Designing a minibinder against an Rrf2 family regulator

The target was an Rrf2 family transcriptional regulator from Alphaproteobacteria.

Target sequence: MLTNKGKYGLKAMLYLAHLEPGASAMGQEIATANNIPKKFLDAILLELRNAGMLRSKKGPGGGYALARTSAEINIGHIIRTLDGPLAPISCASKSAYVPCQDCEDLQSCAVRLTMSRVRDAMSDILDGMTLAEMVVSSEKGGPGRSGSGSTPVEALIDL

Starting binder sequence: SSSDDDDDLDDFLRRLRDAFKEMRELIRKEFGKNSDLRREMLKALRDYRRDFADFFRDVLGDDDDS

Folding the sequences together gives this model.
């Protein structure tokens, strides 16, 4: 499920995606800008590097940079790397599947099949959103906005 | 329409919202004959939706009000 680890990791990735392409930032810069405990962030950055989404740079101005362009990294990848399966229940997870204790026959388990549809629908949407797209949307929120603020997160809450 | 400079973030969050609405109706339809199980599944979906809403609220910049 979604945790603080996934949240901080996505914030760090967005921070790096806002930089000039190929630019790097030190862990302390990322931690300070996003109010993330430094030790926790260091572990997150290491996991993202081990997954091939970040690389370390040496020397003056060293730190972390995106290992691919922001258009090549999707939101679903980041979240699954850090938080694991995105299924509402464990028996509907593709990556951390645990058999449902109430199901003798996978074909007859309506709970598992339905929640697998929930997982798949969420994964399709998350995997369809890149860091680049998320960054571009925030840039349109600059000083030229007409003051009609969109409340996109509230749309999720109103359900 | 302004489709050529659409806010991709708005579309993304709207698609999440619509997907949750569709999944809620699917659970109601599939489990209409078992009200206890339907209630448990709808609770799980609601908690899952709340987790996503809280997650993106925090990521997208509502957290500077400390």
């Amino acid at each position: 499920m979604l945790t603080n680890k996934g949240k901080y990791g996505l914030k760090a990735m967005l921070y790096l995606a806002h930089l000039e392409p190929g630019a790097s930032a030190m862990g302390q810069e990322i931690a300070t800008a996003n109010n993330i405990p430094k030790k926790f962030l260091d572990a997150i950055l290491l996991e993202l590097r081990n997954a091939g989404m970040l690389r370390s740079k040496k020397g003056p101005g060293g730190g972390y940079a995106l290992a691919r362009t922001s258009a090549e990294i999707n939101i679903g990848h980041i979240i699954r790397t850090l938080d694991g399966p995105l299924a509402p229940i464990s028996c509907a997870s593709k990556s951390a599947y645990v058999p449902c204790q109430d199901c003798e026959d996978l074909q007859s388990c309506a709970v598992r099949l339905t929640m697998s549809r929930v997982r798949d629908a969420m994964s399709d949407i998350l995997d369809g959103m890149t860091l680049a797209e998320m960054v571009v949307s925030s840039e349109k929120g600059g000083p030229g906005r007409s003051g009609s603020g969109s409340t996109p997160v509230e749309a999720l809450i109103d359900l | 329409s302004s489709s050529d400079d659409d806010d991709d973030l708005d579309d993304f969050l709207r698609r999440l919202r619509d997907a949750f609405k569709e999944m809620r109706e699917l659970i109601r339809k599939e489990f209409g004959k078992n009200s206890d199980l339907r209630r448990e599944m709808l609770k799980a979906l609601r908690d899952y939706r709340r987790d996503f809403a809280d997650f993106f609220r925090d990521v997208l910049g509502d957290d500077d009000d400390s």

All structures and binding effects here were computed, and would need experiments to confirm them.

Round 1 tried Leu37Met + Phe52Leu + Asp63Lys, and the predicted verdict was weaker binding. On the binder's second helix, Phe52 had reached the target's Leu2, Met122 and Leu126, whereas the smaller leucine reached only Leu2. Binder Met37 kept the contact with target Val111, and position 63 had no steady partner either way, making the lost ring the likeliest cause. The starting design stayed the running best.

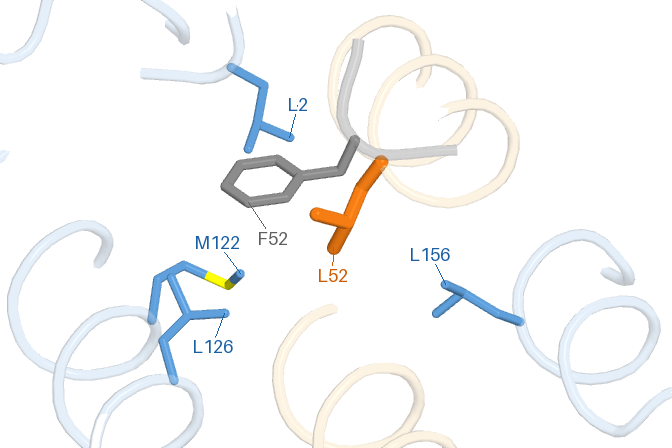
Phe52Leu, with the old side chain in gray, the new one in orange, and target Leu2, Met122, Leu126 and Leu156 in blue. In every panel, a dashed line is a polar contact in that particular model; some don't hold up in repeat predictions, and the text doesn't count them.

In round 2, the predicted affinity of Phe12Trp + Met23Glu + Phe55Ser came out far behind the running best. The variant could not be placed reliably on the target, so only the old contacts offered clues. Binder Phe12 had covered target Ile125, Leu126 and Met129, while binder Phe55 had nestled among target Leu2, Gly6, Lys7, Leu10 and Ile79. Disturbing either ring, or putting a charge beside target Val118 at binder position 23, could have been responsible.

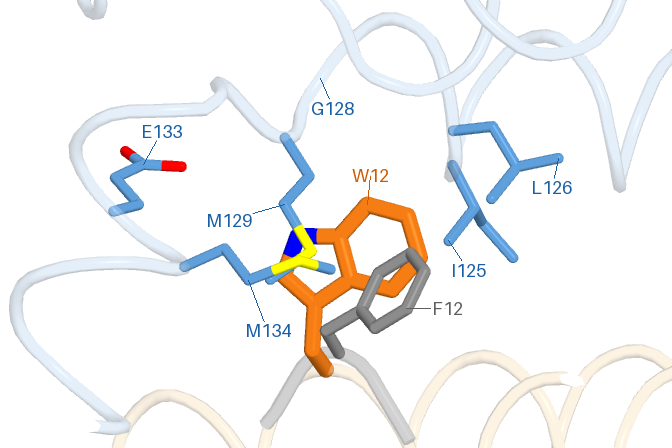
Phe12Trp beside target Ile125, Leu126, Met129 and Met134.

Round 3 brought Arg15Gln + Tyr48Glu + Phe56Ala, and computed affinity went sharply down. Again, no trustworthy complex emerged. Binder Tyr48 had hydrogen-bonded to the backbone of target Leu86 and rested against Ala87, Pro88, Val118 and Met122, a surface poorly suited to glutamate. Alanine probably also left a gap where binder Phe56 had met target Ile75 and Leu126.

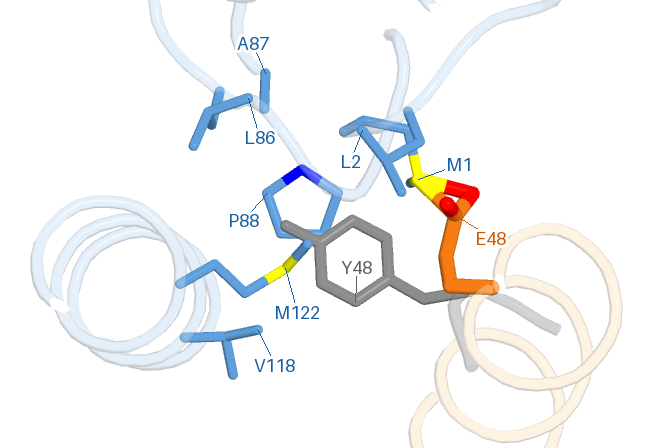
Tyr48Glu with target Leu86, Ala87, Pro88, Val118 and Met122.

In round 4, Asp7Ser + Asp8Arg + Asp51Gln was predicted to be favorable for binding. Early in the binder's first helix, Asp8 had sat near the target's Glu133, negative against negative, and arginine turned that pairing into a salt bridge. Binder Ser7 gave up a hydrogen bond to target Ser137, while position 51 still only grazed the target. Relief of the repulsion was a plausible explanation, though no swap was tested alone. All three were carried forward in the new running best.

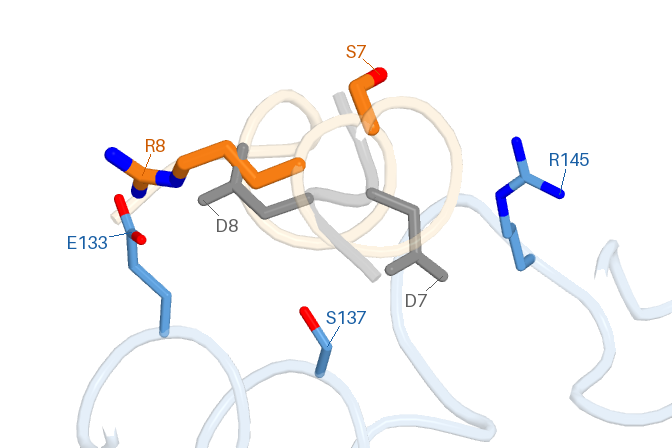
Asp8Arg and Asp7Ser near target Glu133, Ser137 and Arg145.

For round 5, the change was Phe12Lys + Val59Ala + Leu60Asp, and the modelled verdict was strongly destabilizing for binding. Binder Lys12 abandoned target Ile125, Leu126 and Met134 and formed a salt bridge with Glu133, while binder Arg8 lost its own. At the end of the second helix, Ala59 no longer reached target Lys7, and Asp60 let go of target Met134. The binder seemed to have traded away hydrophobic packing for a charge pair it already had.

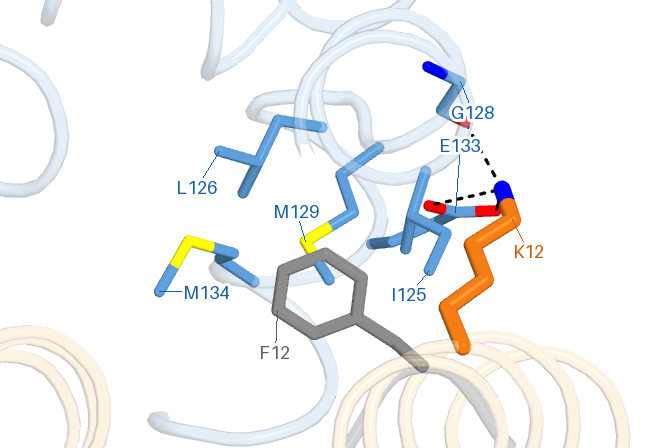
Phe12Lys among target Ile125, Gly128, Met129 and Glu133.

Set against the running best, round 6's Phe12Leu + Leu13Tyr + Met41Arg fell far behind in predicted affinity. Binder Leu12 kept target Ile125 but lost Leu126, Met129 and Met134, although binder Tyr13 picked up Met129. Binder Met41 had lain against target Val111, Thr114 and Met115, a largely nonpolar patch where the charged arginine only brushed Val111. The whole binder also shifted, making blame hard to assign.

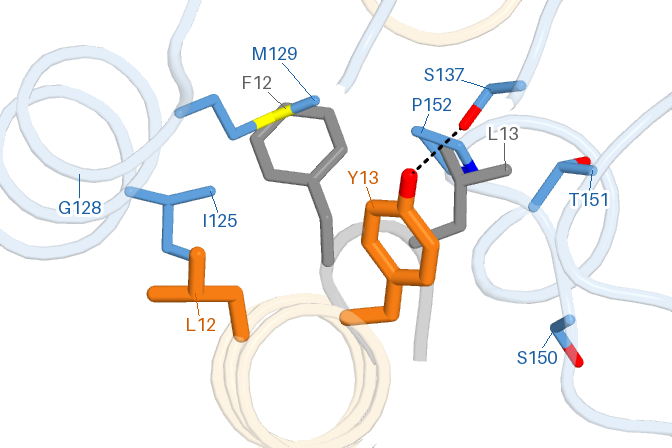
Leu13Tyr and Phe12Leu with target Ile125, Gly128, Met129 and Pro152.

Round 7 tested Met41Gln + Tyr48Glu + Phe52Gln, and computed affinity dropped steeply. No dependable bound arrangement was found. The original side chains had formed a stripe along the binder's second helix, covering target residues that included Val111, Met115, Val118, Met122 and Leu126. Making that stripe polar probably removed much of the benefit of burying it away from water.

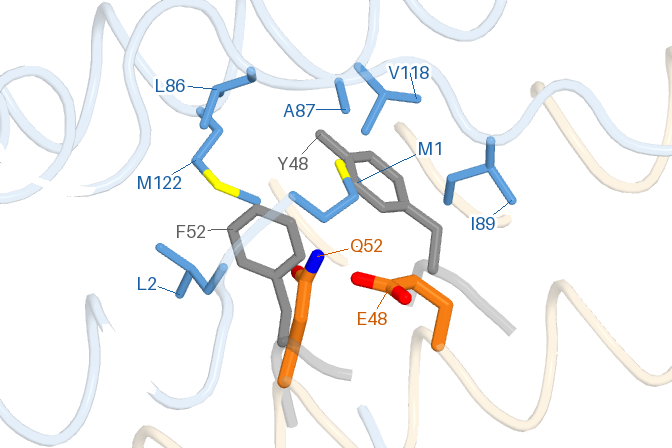
Tyr48Glu and Phe52Gln near target Leu2, Ala87, Val118 and Met122.

In round 8, Ser2Asn + Phe20Asn + Arg50Asp was modelled as unfavorable for binding. Phe20, on the binder's first helix, had linked target Met122 with Leu156 and Leu159, and the small, polar asparagine held none of them. Binder positions 2 and 50 had little or no contact to lose, which pointed to the missing ring.

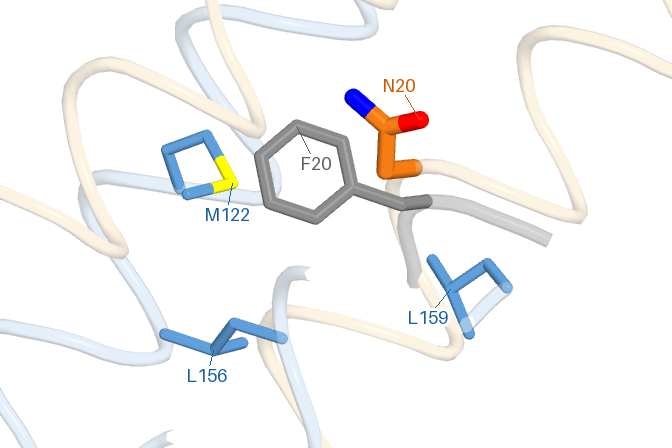
Phe20Asn facing target Met122, Leu156 and Leu159.

Round 9 made the swaps Leu37Asn + Leu45Arg + Ala53Leu, and the computed verdict was a less stable complex. Binder Leu53 added target Val153 to the contacts alanine had made with Leu156 and Ile157. However, binder Asn37 lost target Val111, and both Arg45 and the unchanged Tyr48 of the binder came away from target Val118. Those losses apparently outweighed the gain.

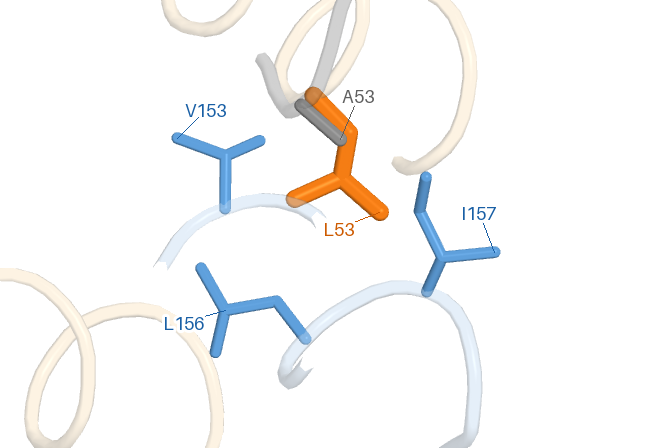
Ala53Leu next to target Val153, Leu156 and Ile157.

In round 10, the predicted affinity of Ser3Phe + Asp4Ser + Met23Ser came out ahead of the running best. The contacts did not readily explain why. Binder positions 3 and 4, in the opening loop, had no steady partners before or after, and Ser23 touched target Val118 as methionine had. Nearby, binder Ala19 gained target Met122, perhaps because the smaller serine let the helix settle, but other contacts disappeared. This variant became the running best.

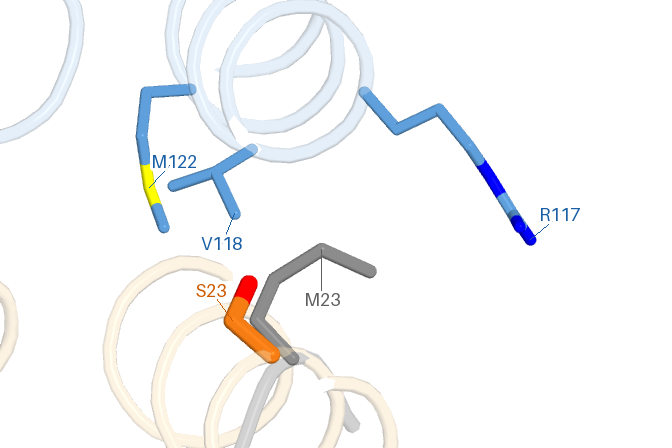
Met23Ser beside target Arg117, Val118 and Met122.

Round 11 introduced Arg8Asn + Tyr48Ile + Phe52Trp, and modelled affinity went a long way down. Binder Asn8 lost the salt bridge to target Glu133, and Ile48 touched target Ile89 instead of spanning Ala87, Val118 and Met122. Binder Trp52 kept the old ring's partners and added target Met1, so the visible losses lay mainly with the other swaps. A short, branched side chain probably lacked the reach needed at position 48.

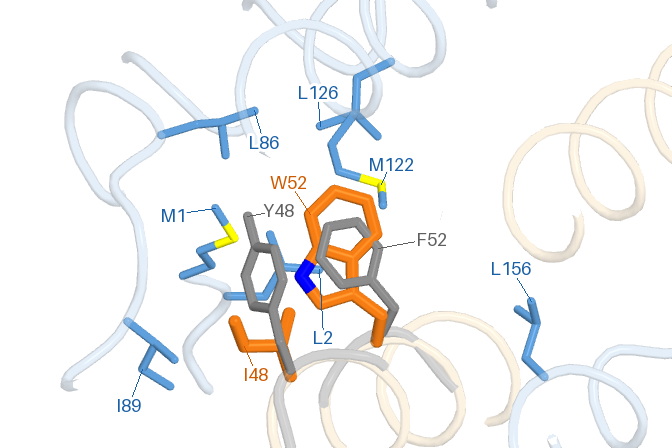
Phe52Trp and Tyr48Ile with target Met1, Leu2, Ile89, Met122 and Leu126.

In round 12, Asp6Leu + Asp10Phe + Phe20Trp was predicted to be unfavorable for binding. Binder Phe10 found new partners in target Pro152 and Leu156, while Leu6 made no lasting contact. Binder Trp20 kept target Met122 but lost Leu156 and Leu159, suggesting that this site depended on the ring's shape as well as its hydrophobicity.

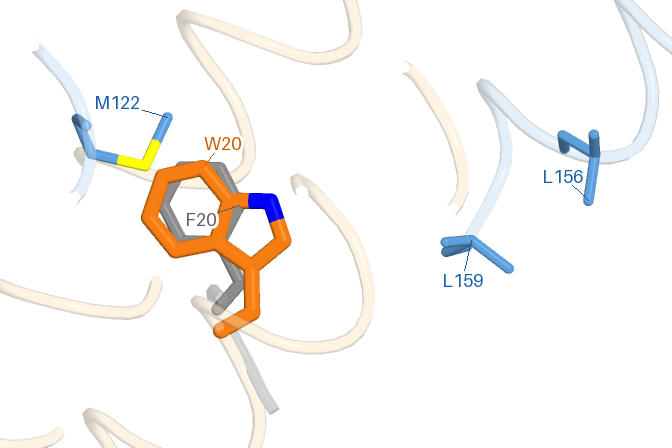
Phe20Trp alongside target Met122, Leu156 and Leu159.

For round 13, the change was Leu16Met + Phe20Tyr + Asp58Leu, with a predicted verdict of weaker binding. Binder Leu58 still leaned on target Lys7 but could not form aspartate's salt bridge. Binder Tyr20, only a hydroxyl larger than phenylalanine, had no steady contact, and Met16 moved from target Ile125 to Met122. Either the lost charge pair or a polar group at a greasy site could have accounted for the drop.

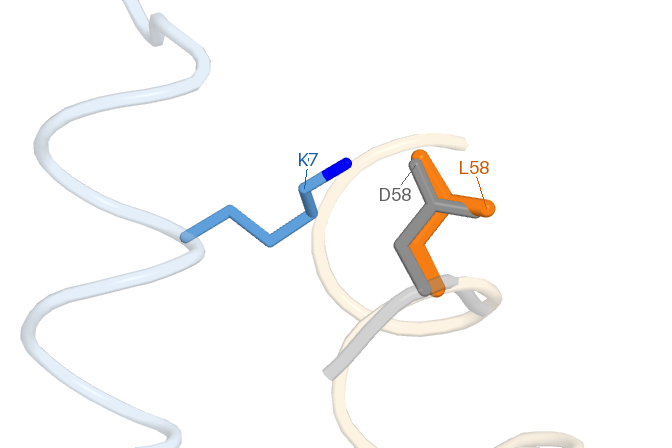
Asp58Leu opposite target Lys7.

Round 14's variant, Leu37Phe + Leu45Ala + Leu60Glu, trailed the running best in computed affinity. Despite its size, binder Phe37 kept only target Val111 and lost Gln107. Position 45 stayed marginal, and binder Glu60 left target Met134 for Val153, bringing a charge to a nonpolar neighbor. The binder's unchanged Phe52 also lost target Met122, so the cost may have been spread along the helix.

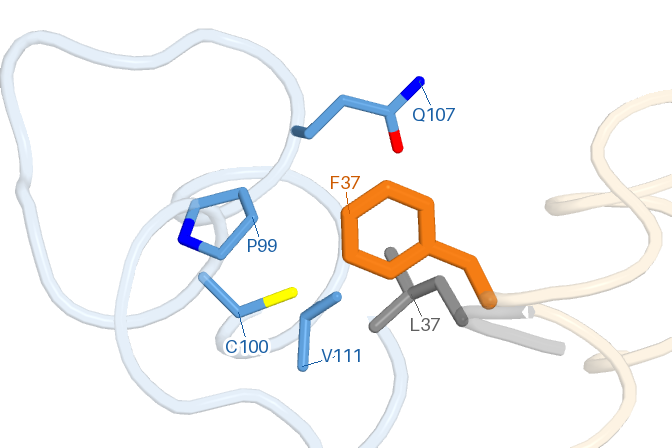
Leu37Phe near target Pro99, Cys100, Gln107 and Val111.

Round 15 tried Asn34His + Tyr48Trp + Arg57Lys, and predicted affinity stayed roughly flat. Binder Trp48 retained target Ala87, Val118 and Met122, added Leu86, Pro88 and Arg119, and hydrogen-bonded to the Ala87 backbone. Contacts at the other two positions were unchanged. Another large aromatic therefore seemed acceptable here, although the extra contacts brought no net gain. The swaps were not kept.

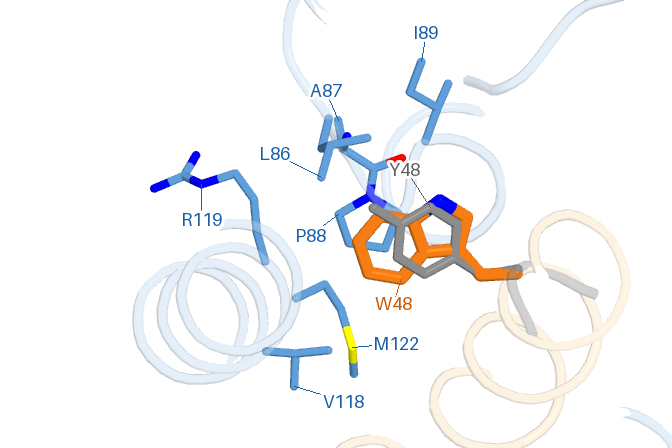
Tyr48Trp among target Leu86, Ala87, Pro88, Val118, Arg119 and Met122.

In round 16, Phe12Ile + Phe31Ala + Ala53Ile was computed to be unfavorable for binding. Of the old ring's target partners, binder Ile12 kept only Met129. Binder Ala31 could not reach target Ala110, Val111 and Thr114 as phenylalanine had, and Ile53 lost target Leu156 and Ile157 despite being larger than alanine. Each swap shed packing, so any of them could have contributed.

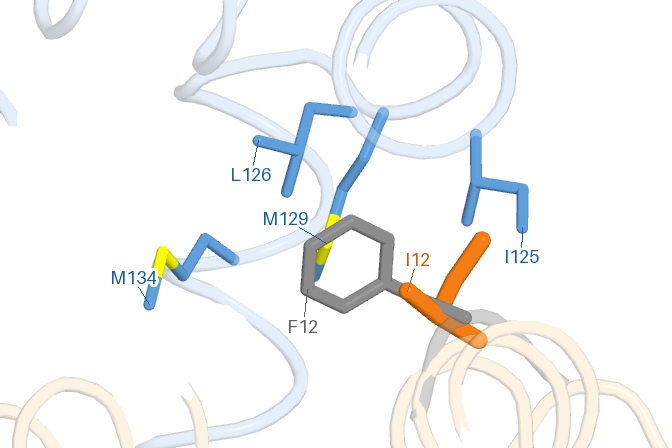
Phe12Ile with target Ile125, Leu126, Met129 and Met134.

Round 17 made the swaps Arg8Pro + Leu37Asp + Met41Leu, and the predicted verdict was about neutral for binding. Binder Pro8 stayed against target Glu133 without a salt bridge. Binder Asp37 kept its neighbors and hydrogen-bonded to target Gln107, while Leu41 preserved nonpolar contact with target Val111 and Met115. The new hydrogen bond may have offset the lost bridge, or simply avoiding a negative charge at position 8 may have been enough. The running best was unchanged.

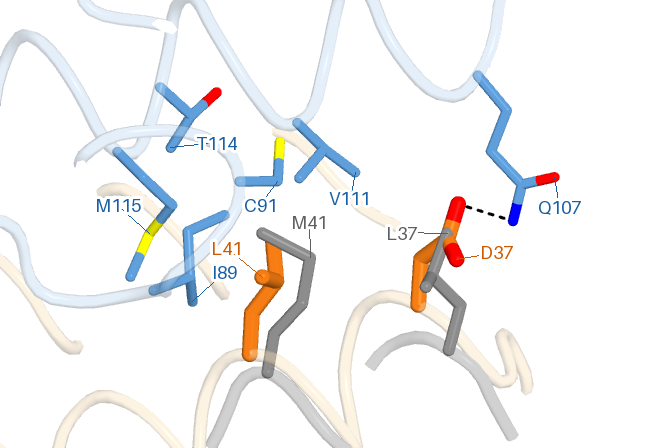
Met41Leu and Leu37Asp beside target Gln107, Val111, Thr114 and Met115.

The best design overall came from round 10 and carried Ser3Phe + Asp4Ser + Asp7Ser + Asp8Arg + Met23Ser + Asp51Gln. It was predicted to bind better than the start, with a confidently modelled interface.

Final binder sequence: SSFSDDSRLDDFLRRLRDAFKESRELIRKEFGKNSDLRREMLKALRDYRRQFADFFRDVLGDDDDS

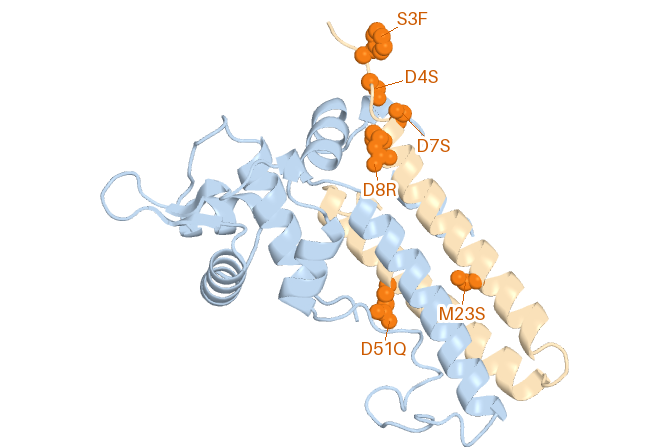
The final complex, with the target in pale blue, the binder in pale orange and side chains that differ from the start as orange spheres.

The predictions favored a binder whose two helices laid aromatic side chains across the target's hydrophobic surface. On the first helix, Phe12 covered target Ile125, Leu126, Met129 and Met134, Phe20 joined target Met122 to Leu156 and Leu159, and Phe31 sat by target Val111. On the second, Tyr48 spanned target Ala87, Val118 and Met122, while Phe52, Phe55 and Phe56 covered the region around target Leu2, Leu10, Ile75 and Leu126. Every variant that replaced one of these phenylalanines fared worse, even with another aromatic, though always alongside other swaps. Binder position 48 appeared to accept tyrosine or tryptophan, and positions 41 and 60 did best when nonpolar, with methionine or leucine at 41 and leucine at 60.

Around that core, the predictions favored compatible charges: arginine rather than aspartate at binder position 8, facing target Glu133, and aspartate at 58, facing target Lys7. Serine was accommodated at binder position 23, as was aspartate at 37, where it found a hydrogen-bond partner. The changes to avoid, by these predictions, were shrinking the core rings, putting charges on the target's nonpolar patches, and adding bulk at the expense of existing contacts.